The target is the PH domain of human 1-phosphatidylinositol 4,5-bisphosphate phosphodiesterase eta-2, and the starting design is a 94-residue minibinder.

Target sequence: GAMQEGMQMVKLRGGSKGLVRFYYLDEHRSCIRWRPSRKNEKAKISIDSIQEVSEGRQSEVFQRYPDGSFDPNCCFSIYHGSHRESLDLVSTSSEVARTWVTGLRYLMA

Starting design: MKRKQYAVVLANGKKKRLPLPGFRNILVKVAVKVQDQERRHTLTVSRGAGTKTAKVSDAESVSAGFEGDNLVVRFTSDRPRDIALIFLDIVDLN

Computed backbone of the complex, before any changes:
Amino acid sequence: GAMQEGMQMVKLRGGSKGLVRFYYLDEHRSCIRWRPSRKNEKAKISIDSIQEVSEGRQSEVFQRYPDGSFDPNCCFSIYHGSHRESLDLVSTSSEVARTWVTGLRYLMA
Amino acid sequence: MKRKQYAVVLANGKKKRLPLPGFRNILVKVAVKVQDQERRHTLTVSRGAGTKTAKVSDAESVSAGFEGDNLVVRFTSDRPRDIALIFLDIVDLN
């Protein structure tokens, strides 16, 4: 499907940094992966490690950007791992964001 | 002196309207990130003076102009699938 084919999104980092990356679901639907990355084997998040997917600009990382930045309908966060780290993403359309949020929630169920 | 900052994500050919009421003659510092490359430019934009365009690289441009109380920012690229993360640092010169 569309998530396995992949799409470009912006990964936000604190301090006004951001990275355009190509995000995709692996063949077995077990991990989110992205490229380019210097360490490809570490550029992944296991679906089993996802604790929550939130819509909009809710995470602490999103709050570090200026008020009124990014369309909330294009934003979502994936909380994962034992330390509840966030992967904070801005897509190019609300349709892309909804596809990922809905798809990930389905895979986590 | 009034200041405002925005961050936006734009696909090739797309624009965004950014509220900027009360600003008339502005200096806009633009940082444009496409993939892993970041390019910086400065534009001077005034109400009624039309759209100003910066050629941020051989293949990429960013434009800005007022439409009413909004600053309208557009990203264009020779590569159809490009996406830009754009930071705007805006200072009112009046």

All structures and effects on binding described here are computed, not measured.

The binder sits on the target mainly through two strands. On strand 1, A7 forms backbone hydrogen bonds with target loop residues S69 and F70, while V9 nestles against target V10, F70 and V90. On strand 8, I83, L85 and F87 cover a surface running from target Q8 to Y65. Elsewhere, binder K4 and K33 hydrogen-bond to the target backbone, and binder D36 forms a salt bridge with target R21. Each round makes one substitution in the parent, the best design so far.

What's the verdict on K33P, in binder strand 3?

Result: Favourable; predicted binding improves, and this becomes the parent. Proline gives up lysine's hydrogen bond to the target G18 backbone and only grazes that residue. Binder I83 gains target M9 and V20, while the K4 hydrogen bond and D36 salt bridge disappear. Better nonpolar packing may outweigh those losses.

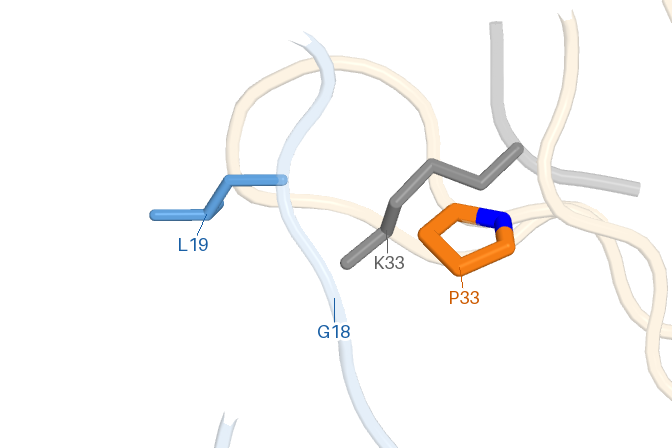
K33P beside target G18 and L19, with the old side chain gray, the new one orange and target residues blue. Throughout, dashed lines are the polar contacts of just the one model drawn; a bond that most other predictions lack is treated as absent in the text.

Would F87E, on strand 8, compromise the binder's hold?

Result: Yes, the predicted hold weakens. Phenylalanine rests against target S16, K17 and Y65, whereas glutamate merely brushes them and forms no salt bridge with K17. A broad ring seems more useful here than a charge.

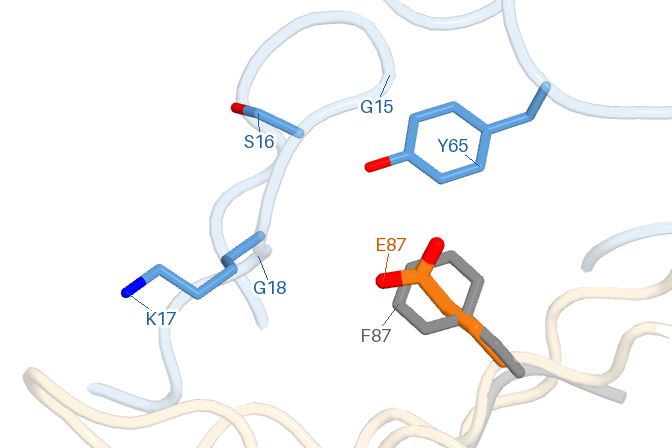
F87E with target S16, K17, G18 and Y65.

Does A7I, on strand 1, make the binder stick better?

Result: No, predicted binding is far worse. Isoleucine keeps the backbone hydrogen bonds and adds contact with target Y65 and P66, but binder Q5 and Y6 lose target P66 and G68. The extra bulk probably nudges the strand off the loop.

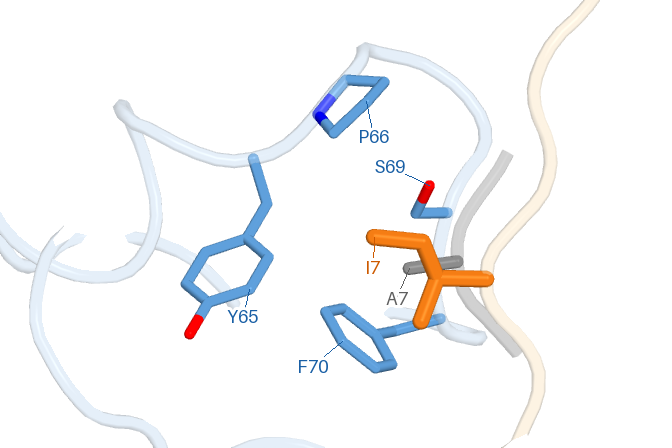
A7I with target Y65, P66, S69 and F70.

Would you expect V9A, further along that strand, to help engagement?

Result: No, it should hinder it greatly. Alanine still meets target F70 and V90 but no longer reaches V10, probably leaving this hydrophobic patch underfilled.

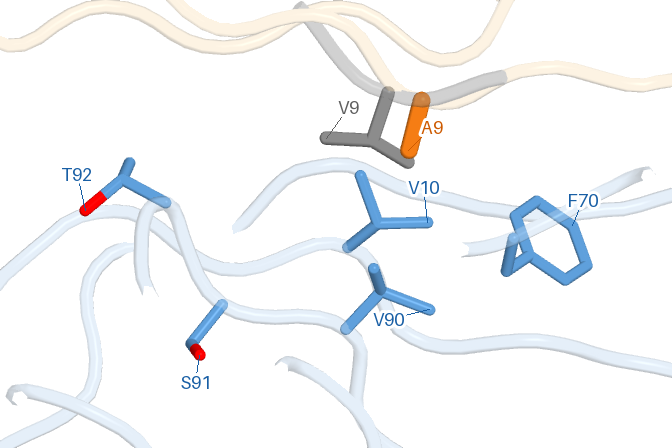
V9A with target V10, F70 and V90.

What's the verdict on L85Y, on strand 8?

Result: Favourable; predicted binding improves, and the parent now carries K33P/L85Y. Tyrosine retains leucine's contacts with target V10, G18 and F70, extends to S16, K17 and Y65, and hydrogen-bonds to the S16 backbone. The D36 salt bridge returns, although binder F87 cedes target K17 and Y65. A ring with a polar tip seems well matched to a nonpolar surface edged by exposed backbone.

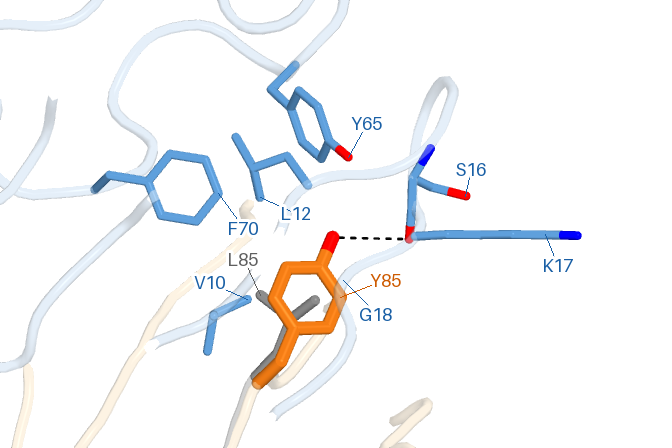
L85Y with target V10, S16, K17, G18, Y65 and F70.

Would A7M loosen the binder's grip?

Result: Yes, the modelled grip is much weaker. Methionine stretches to target S16, Y65 and P66, but the backbone hydrogen bond with F70 breaks. Even a flexible side chain appears to crowd this position.

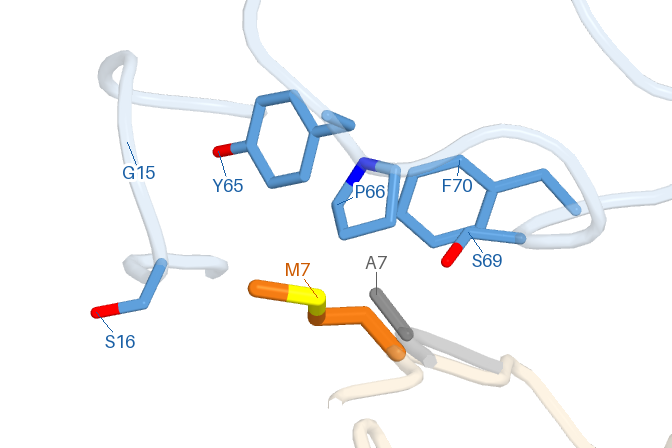
A7M with target S16, Y65, P66 and F70.

Does V9W make the binder stick better?

Result: No, predicted binding is far worse, and the binder cannot be placed reliably. Tryptophan is presumably too large for valine's niche among target V10, F70 and V90.

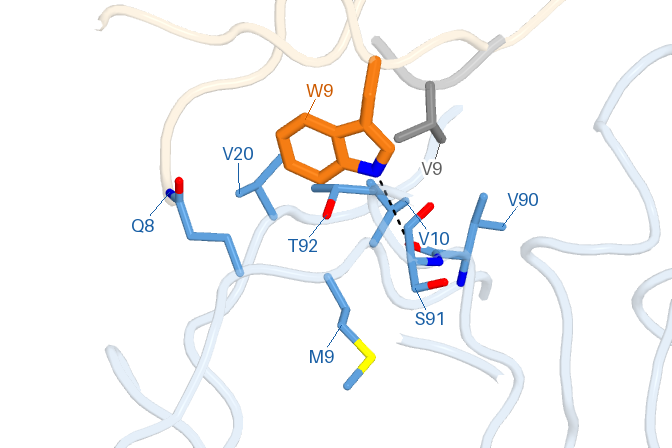
V9W with target V10, V90 and nearby residues.

Would you expect F87L to help engagement?

Result: No, it should hinder it. In this parent, phenylalanine touches target S16 and P66; leucine keeps only S16, and the binder's D36 salt bridge is lost. Hydrophobicity alone apparently cannot replace the ring's reach.

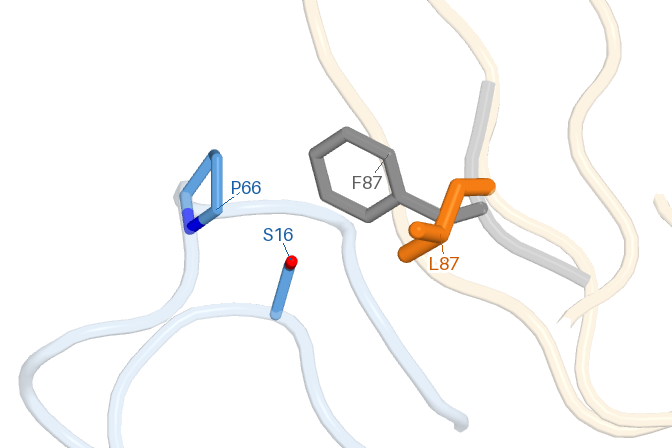
F87L with target S16 and P66.

What's the verdict on A7S?

Result: Neutral; predicted binding is about the same, so the parent stays. Serine preserves alanine's backbone hydrogen bonds to target S69 and F70 and its fit against F70. Size seems to matter more here than polarity.

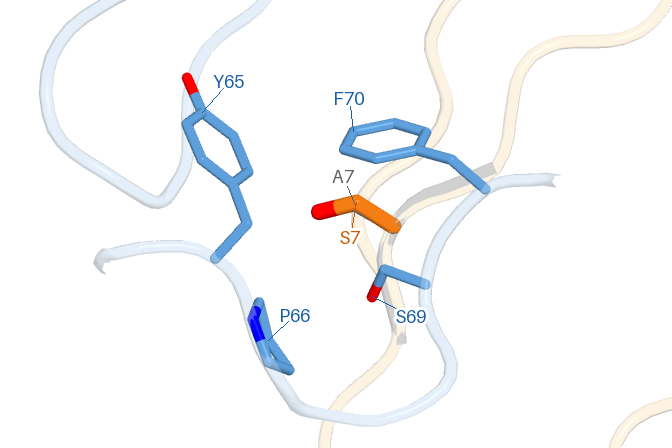
A7S with target Y65, P66, S69 and F70.

Would Y85N compromise the binder's hold?

Result: Yes, severely, by prediction. Asparagine touches target V10 and hydrogen-bonds to the G18 backbone, but abandons the rest of tyrosine's footprint. A salt bridge forms between binder E38 and target K17 as the one from D36 breaks. The new polar links evidently cannot replace the ring's coverage.

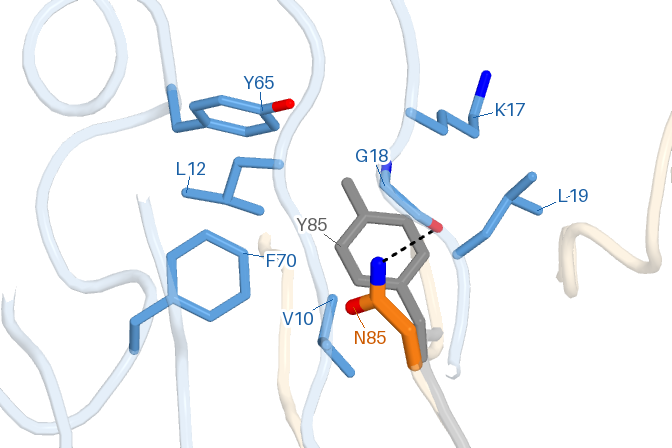
Y85N with target V10, K17, G18, Y65 and F70.

Does L10Q, on binder strand 1, improve binding?

Result: No, predicted binding is far worse. Glutamine makes fuller contact with target T92, which leucine only skims, but the binder settles differently and its A7 loses the hydrogen bond to target S69. Leucine may support the binder's own structure, though the contacts do not establish that.

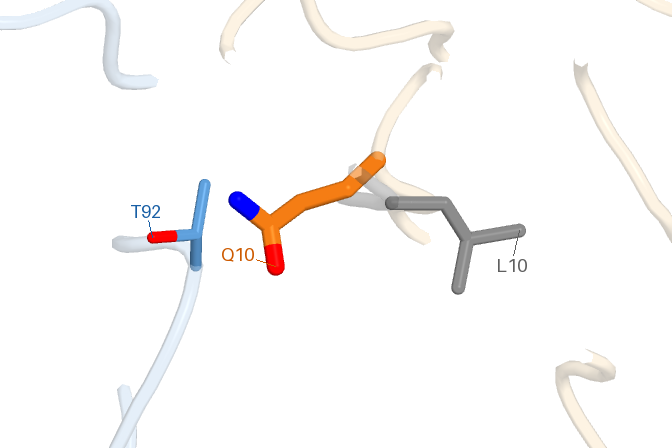
L10Q near target T92, with the old binder laid onto the new pose.

Would you expect V9I to help engagement?

Result: No, it should hinder it greatly. Isoleucine meets the same target V10, F70 and V90, yet binder A7 loses its backbone hydrogen bonds and binder A11 leaves target T92. One extra carbon may be enough to lift the strand.

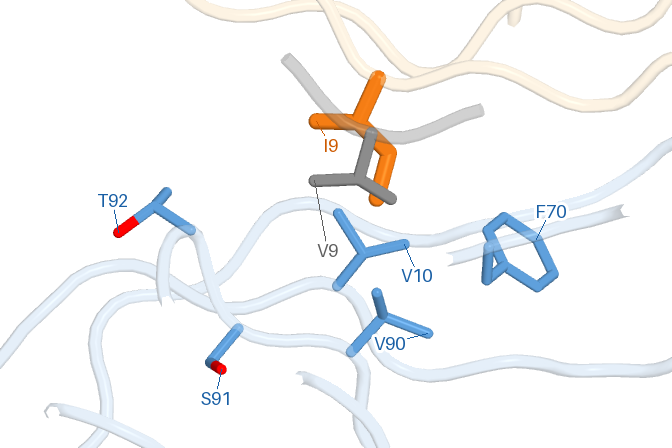
V9I with target V10, F70, V90 and T92.

What's the verdict on A7F?

Result: Strongly unfavourable for predicted binding, with no dependable bound arrangement. An aromatic ring probably cannot fit where alanine lies close against target F70.

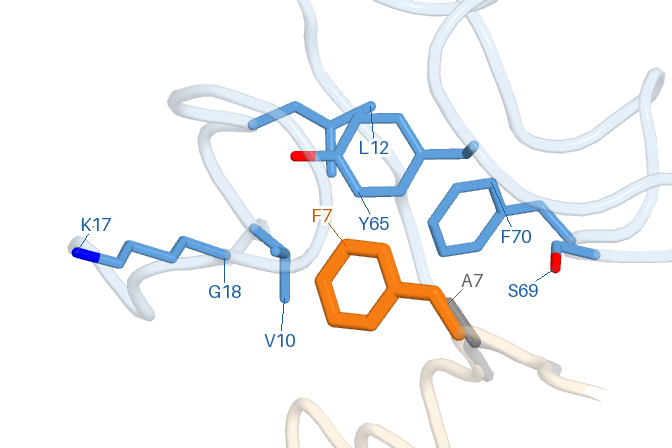
A7F near target Y65, S69 and F70, with the variant laid onto the earlier design's pose.

Would Y85T weaken the binder's hold?

Result: Yes, the predicted hold is far weaker. Threonine scarcely reaches target V10, G18 and F70, the hydrogen bond to S16 is gone, and the binder repositions. A hydroxyl on a short side chain seems no substitute for one carried on a ring.

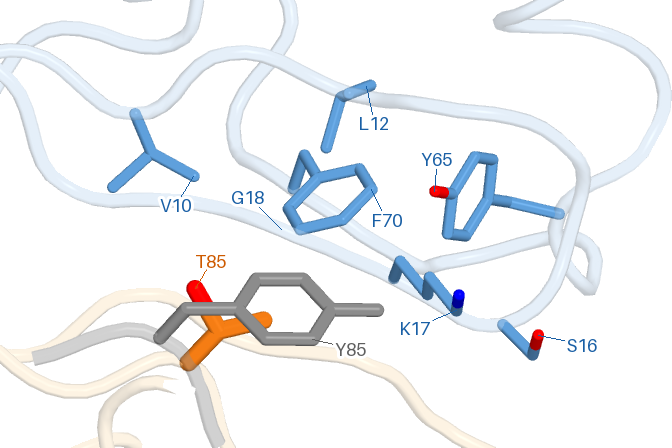
Y85T with target V10, S16, G18 and F70.

Does A7V make the binder stick better?

Result: No, predicted binding is far worse. Valine keeps both backbone hydrogen bonds and adds contact with target Y65, so the contacts do not explain the drop. Crowding would be consistent with the other large residues tried here.

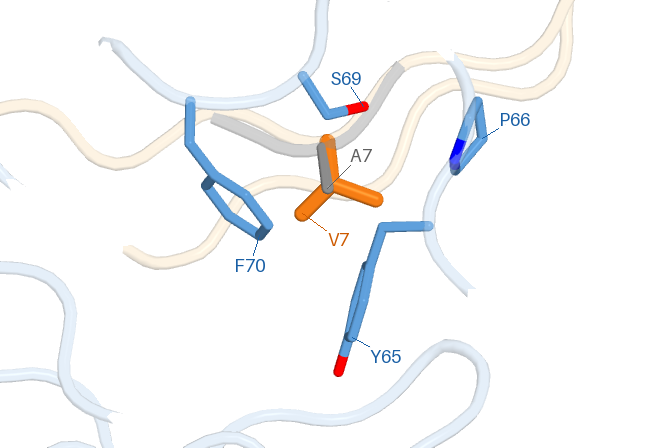
A7V with target Y65, P66, S69 and F70.

Would you expect I83V, on strand 8, to help engagement?

Result: No, modelled engagement is essentially unaffected, and the parent stays. Valine holds on to target Q8 and T92 while releasing M9 and V20. Those contacts thus seem dispensable, which casts doubt on them as the explanation for K33P's gain.

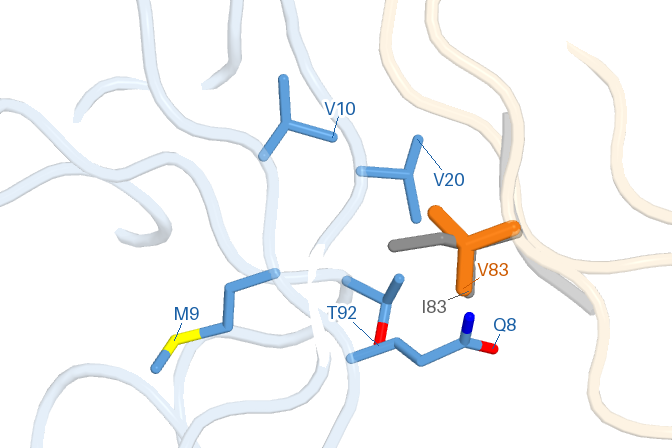
I83V with target Q8, M9, V20 and T92.

What's the verdict on A7R?

Result: Unfavourable, with far weaker predicted binding. Arginine reaches target S16, Y65 and P66, but the backbone hydrogen bonds to S69 and F70 vanish, and binder Q5 and Y6 lose their contacts with that loop. The long side chain likely pries the strand away.

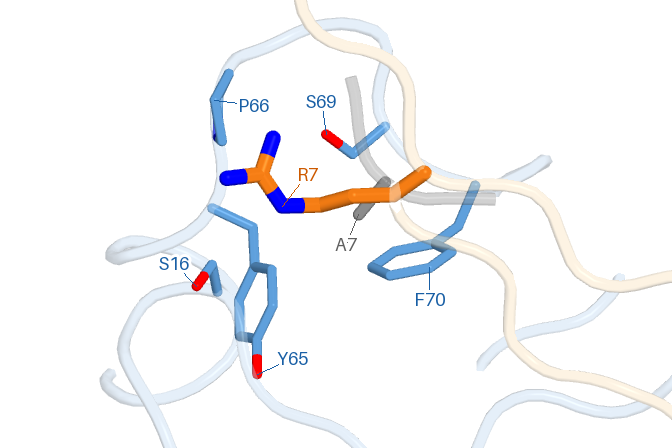
A7R with target S16, Y65, P66, S69 and F70.

The best design overall is K33P/L85Y, with better predicted binding than the start and a confidently modelled interface.

Final design: MKRKQYAVVLANGKKKRLPLPGFRNILVKVAVPVQDQERRHTLTVSRGAGTKTAKVSDAESVSAGFEGDNLVVRFTSDRPRDIAYIFLDIVDLN

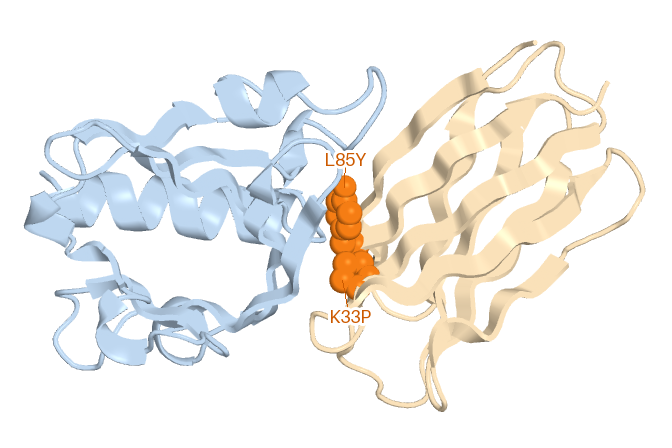
The final complex, with the target pale blue, the binder pale orange and the side chains that differ from the start as orange spheres.

For this target, the predictions favour a binder strand lying close enough to hydrogen-bond with the backbone of target S69 and F70. That calls for a tiny side chain, alanine or serine, at binder position 7. Binder position 9 wants valine against target V10, F70 and V90, as both smaller and larger replacements fare much worse.

On strand 8, the predictions favour tyrosine at 85, spanning target V10, Y65 and F70 and bonding to the S16 backbone, with phenylalanine at 87 and either isoleucine or valine at 83. They also prefer proline to lysine at binder position 33 and leucine to glutamine at 10, for less clear reasons. The changes to avoid are added bulk at 7 or 9, short polar residues at 85, and loss of the ring at 87.